# Nanobody variants against formamidopyrimidine-DNA glycosylase

The target is formamidopyrimidine-DNA glycosylase (MutM) from *Thermomicrobium roseum*.

Target sequence: PELPEVETIRRTLAPVLIGALVIGALRGEHPEDILLDPWPVFARRVRRHRIVALERRGKYLAARFEDGDRLVIHLGMTGELRLSHPATAPGKHCHLALVLRSLRPLPPSLVDQRQRFLLRYLDIRRFGRIALLDQAGWETFTARLGPEPLDPTLDPRALWSRLRERRTAIKAALLDQALLAGIGNIYADEALFQARLHPARRCQTLSLDEVERLLVALRTVLSAAIENAGTTIRDYRDGQGRAGSFQSRLQVYGKPAGTPCPRCGTGLARIRIAGRSSVFCPRCQPLH

Starting nanobody, numbered sequentially: EVQLVESGGGLVQPGGSLRLSCAASGFTFSDYMMGWFRQAPGQEREFVAAMTRQGDTTDYSDSAEGRFTISRDNAKNTVYLQMNSLKPEDTGVYFCARGEWQYYEQGMDVWGQGTQVTVSS

Backbone model:
């Protein structure tokens, strides 16, 4: 999950989670791979917290509690948050659950007679992470993240000045969460295609006009992905358990080399940048 | 001081094997995901392999899948990379790294200094 998938999860869980009280936690299969805190510490600290907001910073989801503490979640590659009735069996790869009480009516399929439901964390590959952070910890944590690409106040000239200091490929820079928060492999490839920039272009060679185009392309691709509930290749699901639909709109990501470019028909090329596959059109995205 | 120190690099013939080690000190090793990366001259550093804190799950680059195995021994504060069926394209400096939240290069906060692997006849 990248920014669009995490934002979609935030939007679809928020109506259920905001206002709910955490009354406990249940162990699953391997909570120690997911939690930064030891289980007994986590289970004690999470109790009696009311969720007042569901926030996103880059690829991180944060449930903010009344007291300013936050439950921070990174989904890794295969993390899933699933709402379930307390009587529903956890299924495979469930590593922990929060027990929540709603103060508003929810469907009987989700809540028991005492208005309780579960937020389960499932993760096939167990690369996701979950931590409790107080306000100071959250501020320290987020200070390392770059600006939100969808923030309309983000100045293209400031981004350009940061890029001029770098000699790496532009795709590698886009994956750097300290430069721009929330961009991963899918949306880097899609935005570079839309901006007509080769993924191996060295950051210091980009003109201000090219950076402006890239930022517009990023915003366009990310917004369209959110409007289409994110991209599901295999495992991503929103807060209601539904697959995203943006995968049908992908122009280059994941396409085999030789696939006709959707813009000009030239065979798409595939190279590796920072150990990751990058797909691009060599005609539309020249290296120069 | 937080440190990662790689060892086990060297010169090997194509088709050969090497086992890299990375000794960790100055932090609680079992709290971190660990990864291996490599850098050929004139190229960007690239992902090779990563694994979870307990070692239950791994991820590999396309070029490493099926040939390389990452492992860890939390009692010895060490992560390993077993490299089999080595090719000249595997030549480079190999780095280990730790990650608290992510295992991709951008999520790694401490890096070793690297060990050279050269695959040539």
């Amino acid at each position: 999950p990248e920014l669009p998938e995490v934002e979609t999860i935030r939007r679809t869980l928020a109506p259920v989670l905001i206002g709910a009280l955490v009354i406990g936690a249940l162990r699953g299969e391997h909570p120690e791979d997911i939690l930064l805190d030891p289980w007994p510490v986590f289970a004690r600290r999470v109790r009696r917290h009311r969720i007042v907001a569901l926030e996103r910073r880059g690829k991180y989801l944060a449930a903010r509690f009344e007291d300013g503490d936050r439950l921070v979640i990174h989904l890794g590659m295969t993390g899933e948050l699933r709402l379930s009735h307390p009587a529903t069996a956890p299924g495979k790869h469930c590593h922990l659950a929060l027990v929540l009480r709603s103060l508003r009516p929810l469907p009987p399929s989700l809540v028991d007679q005492r208005q309780r439901f579960l937020l389960r964390y499932l993760d096939i590959r167990r690369f996701g992470r979950i931590a409790l952070l107080d306000q100071a910890g959250w501020e320290t944590f987020t200070a390392r993240l770059g600006p939100e690409p969808l923030d309309p106040t983000l100045d293209p000239r400031a981004l350009w000045s940061r890029l001029r200091e770098r000699r790496t490929a532009i795709k590698a820079a886009l994956l750097d969460q300290a430069l721009l928060a929330g961009i991963g492999n899918i949306y880097a490839d899609e935005a570079l295609f839309q901006a007509r920039l080769h993924p191996a272009r060295r950051c210091q060679t980009l003109s201000l006009d090219e950076v402006e185009r890239l930022l517009v392309a990023l915003r366009t691709v990310l917004s369209a992905a959110i409007e289409n509930a994110g991209t599901t290749i295999r495992d991503y699901r929103d807060g209601q358990g539904r697959a995203g639909s943006f995968q049908s709109r992908l122009q280059v990501y994941g396409k085999p080399a030789g696939t006709p470019c959707p813009r000009c028909g030239t065979g798409l090329a595939r190279i590796r940048i920072a150990g990751r596959s990058s797909v691009f059109c060599p005609r539309c995205q020249p290296l120069h | 001081e937080v440190q990662l120190v790689e060892s086990g690099g060297g010169l090997v013939q194509p088709g050969g094997s090497l086992r890299l080690s990375c000794a960790a000190s100055g932090f609680t090793f079992s709290d971190y995901m660990m990864g291996w990366f490599r850098q050929a001259p004139g190229q960007e550093r690239e992902f090779v392999a990563a694994m979870t804190r307990q070692g239950d799950t791994t991820d590999y680059s396309d070029s490493a899948e099926g040939r390389f195995t990452i492992s860890r021994d939390n009692a010895k504060n060490t992560v390993y990379l077993q490299m089999n069926s080595l090719k000249p394209e595997d030549t480079g400096v190999y780095f280990c790294a730790r990650g608290e939240w992510q295992y991709y290069e951008q999520g790694m906060d401490v890096w070793g200094q690297g060990t050279q692997v050269t695959v040539s006849s």

All structures and binding effects here are computed, not measured, and may be mistaken.

## Round 1: Thr57Asp/Asp59Ile

Thr57Asp/Asp59Ile, in CDR2, is predicted to destabilize the complex. Originally, Thr57 hydrogen-bonds to the backbone of target Arg125, while Asp59 forms a salt bridge with that arginine and rests against target Met77 and Phe127. The variant has no reliable pose. Moving the carboxylate may spoil the charge pairing, but neither edit is isolated. The starting design remains the incumbent.

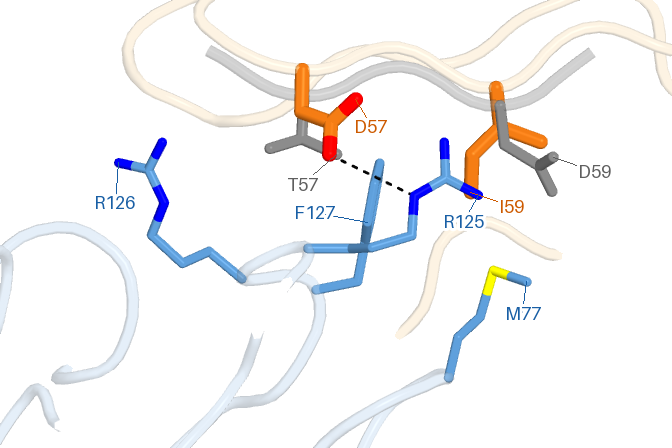
Thr57Asp/Asp59Ile, with old side chains in gray, new ones in orange, and target Met77, Arg125, Arg126 and Phe127 in blue. Dashes in these pictures mark polar contacts in a single prediction; the text goes by what most predictions agree on, which may be fewer bonds.

## Round 2: Ala50Tyr/Gln106Leu

Ala50Tyr/Gln106Leu is expected to hurt badly and is dropped. In the incumbent, CDR2 Ala50 just grazes target Phe127, and CDR3 Gln106 lies against target Asp176. The variant cannot be placed with confidence, so crowding by the much larger tyrosine is only a possibility.

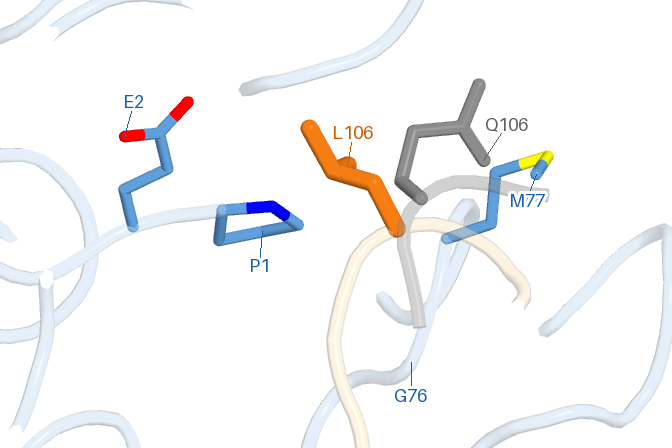
Gln106Leu near target Pro1, Glu2, Gly76 and Met77, with the old binder overlaid on the new pose.

## Round 3: Glu100Met/Gln102Tyr

The CDR3 pair Glu100Met/Gln102Tyr is predicted to destabilize the complex severely, so the incumbent stays. Glu100 touches target Leu36 and hydrogen-bonds through its backbone to target Arg129. Gln102 hydrogen-bonds to target Tyr60 and lies against target His74. No dependable pose emerges afterward. The more hydrophobic replacements may suit this partly polar patch poorly, though either could be responsible.

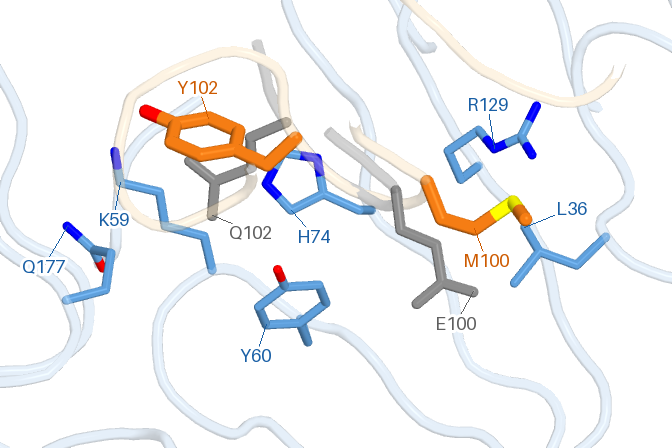
Glu100Met/Gln102Tyr with target Leu36, Tyr60, His74 and Arg129.

## Round 4: Gln102Glu/Gln106Trp

Gln102Glu/Gln106Trp is expected to help, and this variant becomes the incumbent. Glu102, nearly the same shape as glutamine, keeps the hydrogen bond to target Tyr60 and the contact with His74. Where Gln106 met only target Asp176, Trp106 spreads across Leu175, Asp176 and Gln177. The broad indole ring plausibly improves packing, but the gain belongs to the pair.

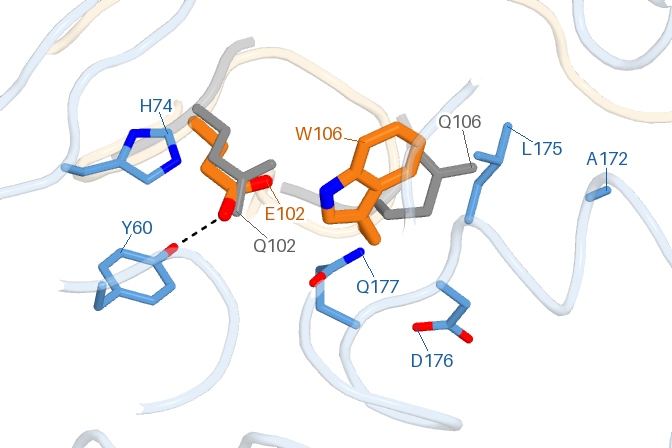
Gln102Glu/Gln106Trp with target Tyr60, His74, Leu175, Asp176 and Gln177.

## Round 5: Met33Val

A large destabilization is predicted for Met33Val, in CDR1, and the edit is discarded. Methionine reaches both Phe127 and Arg129 of the target, whereas valine reaches only Phe127. The pose shifts: framework Glu44 leaves target Thr168 and Ala169 to hydrogen-bond with Arg272, and framework Glu46 loses its packing against target Ala274. Methionine's long, flexible side chain appears to help seat the nanobody.

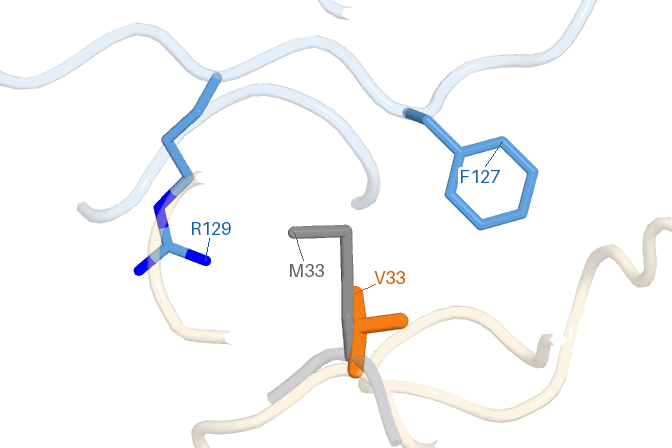
Met33Val with target Phe127 and Arg129.

## Round 6: Thr57Asn

Thr57Asn is expected to make little difference. Asparagine still leans on target Arg125 but lacks threonine's hydrogen bond to its backbone. Binder Asp56 loses its salt bridge to target Arg126, while the backbones of binder Asp31 and Gly55 gain hydrogen bonds to target Arg129 and Asp33, respectively. These changes may cancel out. The incumbent keeps Thr57.

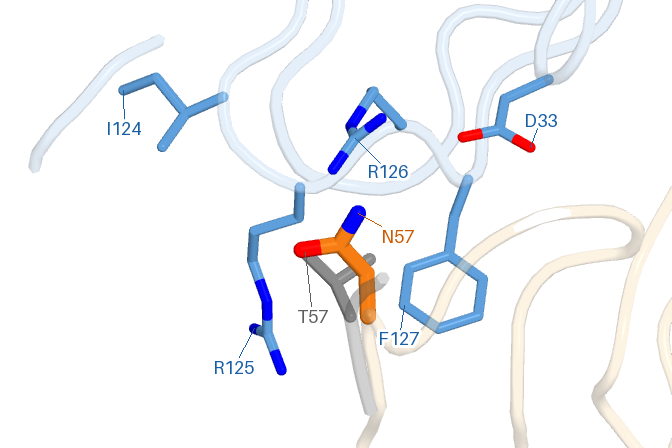
Thr57Asn with target Asp33, Arg125, Arg126 and Phe127.

## Round 7: Ala50Ser

Ala50Ser is predicted to destabilize the complex sharply. Alanine only brushes target Phe127, yet adding a hydroxyl leaves no trustworthy pose. The contacts do not explain so large an effect. Together with round 2, it suggests that this position needs to be both small and nonpolar, perhaps for the nanobody's own packing. Ala50 stays.

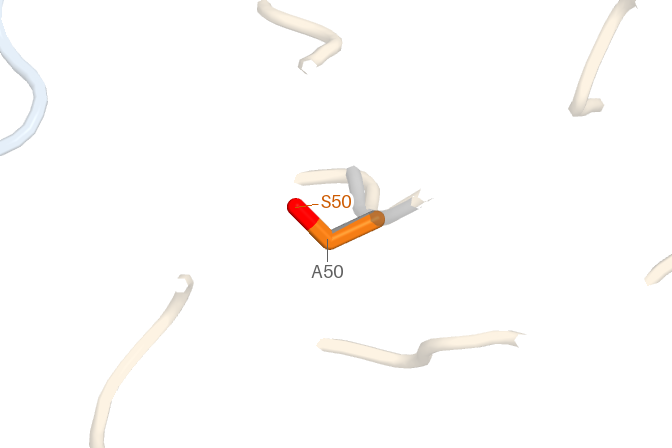
Ala50Ser, with the old binder overlaid on the new pose and no target residue near enough to draw.

## Round 8: Asp59Ser

Asp59Ser is expected to hurt greatly and is set aside. The incumbent's aspartate pairs with target Arg125 and touches Phe127, while the serine variant's placement is uncertain. A short, neutral side chain cannot replace that salt bridge. Round 1 also removes this aspartate and fares poorly, supporting the inference that its charge matters.

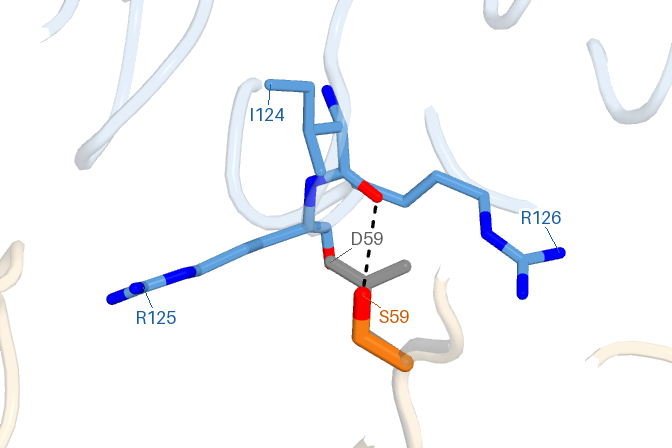
Asp59Ser near target Ile124, Arg125 and Arg126, with the old binder overlaid on the new pose.

## Round 9: Thr57Ser

Thr57Ser is predicted to stabilize the complex and is carried forward. Like threonine, serine sits against target Arg125 and hydrogen-bonds to its backbone, so the contacts leave the gain unexplained. Shedding the methyl group while keeping the hydroxyl may allow an easier fit against this target loop.

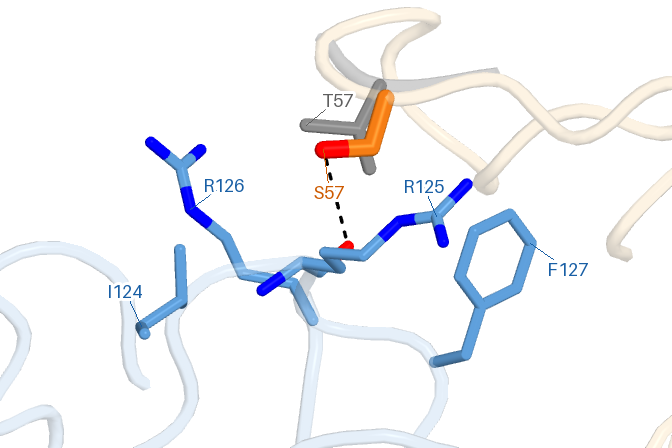
Thr57Ser with target Ile124, Arg125, Arg126 and Phe127.

## Round 10: Gln54His

With Gln54His, in CDR2, predicted stability is about the same. Glutamine simply rests against target Asp33. Histidine keeps that contact and adds a hydrogen bond, and binder Asp62 gains another to target Ser277. The extra bonds may only repay the cost of displacing water from these polar groups. The incumbent stands.

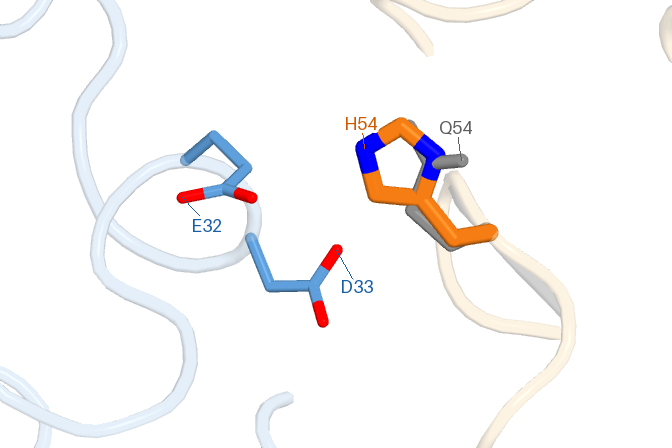
Gln54His with target Glu32 and Asp33.

## Round 11: Gln54Thr

Gln54Thr is expected neither to help nor to hurt, and is not kept. Threonine retains the contact with target Asp33 and adds hydrogen bonds to it from both backbone and side chain. Binder Ser57, however, loses its packing against target Arg125, which may offset the gains.

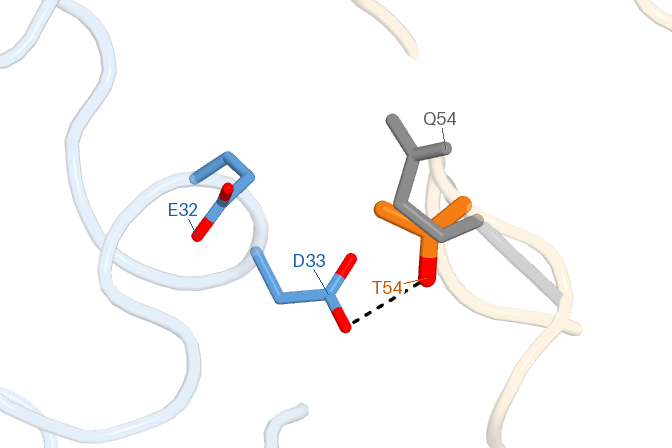
Gln54Thr with target Glu32 and Asp33.

## Round 12: Gln54Asn

Gln54Asn leaves predicted stability essentially unchanged. Asparagine trades glutamine's packing against target Asp33 for a hydrogen bond. Farther away, framework Glu44 loses its salt bridge to target Arg202 and gains a hydrogen bond to the backbone of target Ala274. The exchange appears even, and the incumbent holds.

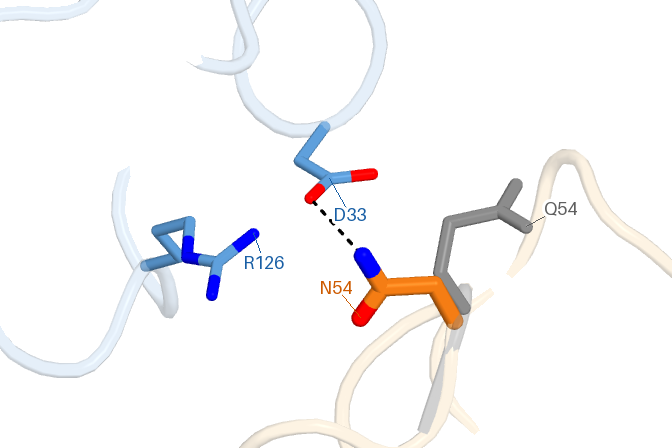
Gln54Asn with target Asp33 and Arg126.

## Round 13: Gln54Ser

Gln54Ser is expected to help and joins the incumbent. In place of glutamine's packing, serine hydrogen-bonds to target Asp33 through both its backbone and its hydroxyl, a good partner for a carboxylate. Threonine makes the same bonds without benefit, so bonding alone is an insufficient explanation. Serine's smaller size may let it form them without disturbing its neighbors.

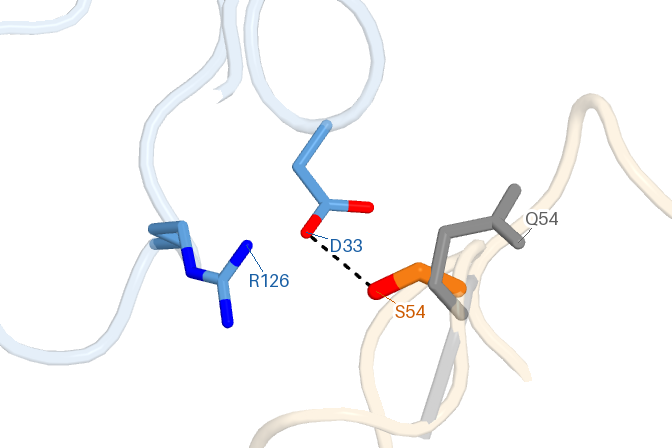
Gln54Ser with target Asp33 and Arg126.

## Round 14: Gly107Gln

Gly107Gln, in CDR3, is predicted to destabilize the complex and is dropped. Glycine has no consistent target contact, whereas glutamine hydrogen-bonds to target Tyr60. Elsewhere, binder Glu46 loses its hydrogen bond to the backbone of target Gly275, and binder Thr52 loses contact with target Arg126. Glycine may permit a loop shape that serves the wider interface.

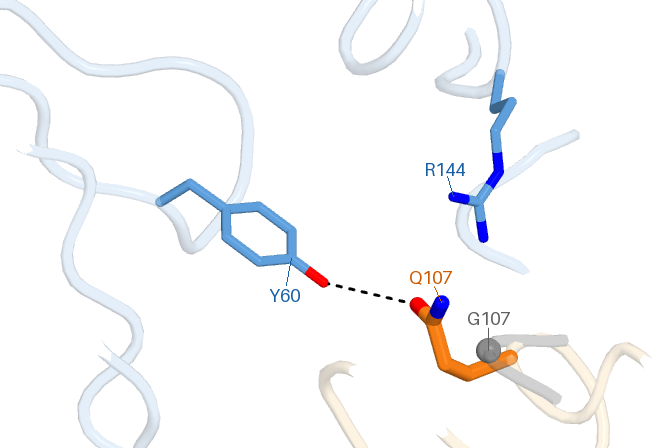
Gly107Gln with target Tyr60 and Arg144.

## Gln54Ser/Thr57Ser/Gln102Glu/Gln106Trp

The best design of the series carries the edits from rounds 4, 9 and 13. Its interface is confidently modelled, and it is predicted to form a far more stable complex than the starting nanobody.

Final sequence: EVQLVESGGGLVQPGGSLRLSCAASGFTFSDYMMGWFRQAPGQEREFVAAMTRSGDSTDYSDSAEGRFTISRDNAKNTVYLQMNSLKPEDTGVYFCARGEWEYYEWGMDVWGQGTQVTVSS

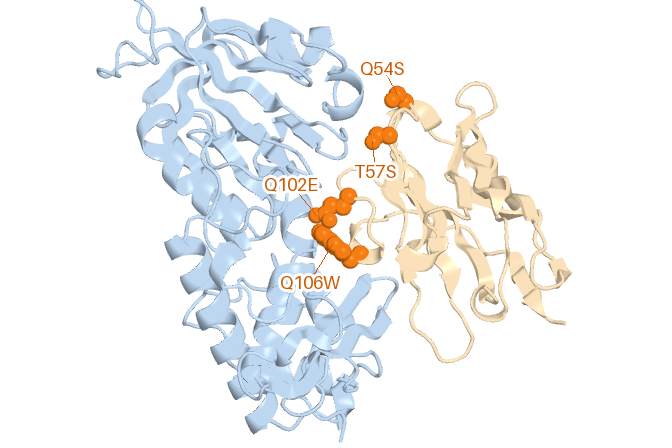
The final complex, with the target in pale blue, the binder in pale orange and the side chains that differ from the start as orange spheres.

## What this target wants from a binder

In CDR2, the predictions favor small hydroxyl side chains at positions 54 and 57, with serine facing target Asp33 and the Arg125 backbone, respectively. They also favor aspartate at 59, opposite target Arg125, and alanine at 50. In CDR1, a long methionine at 33 spans target Phe127 and Arg129.

In CDR3, the favored combination is Glu102, hydrogen-bonded to target Tyr60, with a broad aromatic Trp106, which in the final model covers target Leu145, Asp176 and Gln177. Binder Trp101 nestles among target Leu36, Tyr60, Val72, His74 and Phe141, and binder Glu44 and Asp56 pair with target Arg202 and Arg126. These three binder residues look important but are never varied.

The predictions argue against shortening Met33, neutralizing Asp59, enlarging Ala50, putting glutamine at 107, or combining methionine at 100 with tyrosine at 102. They do not reliably reward an added hydrogen bond, so each edit is best judged by what happens across the whole interface.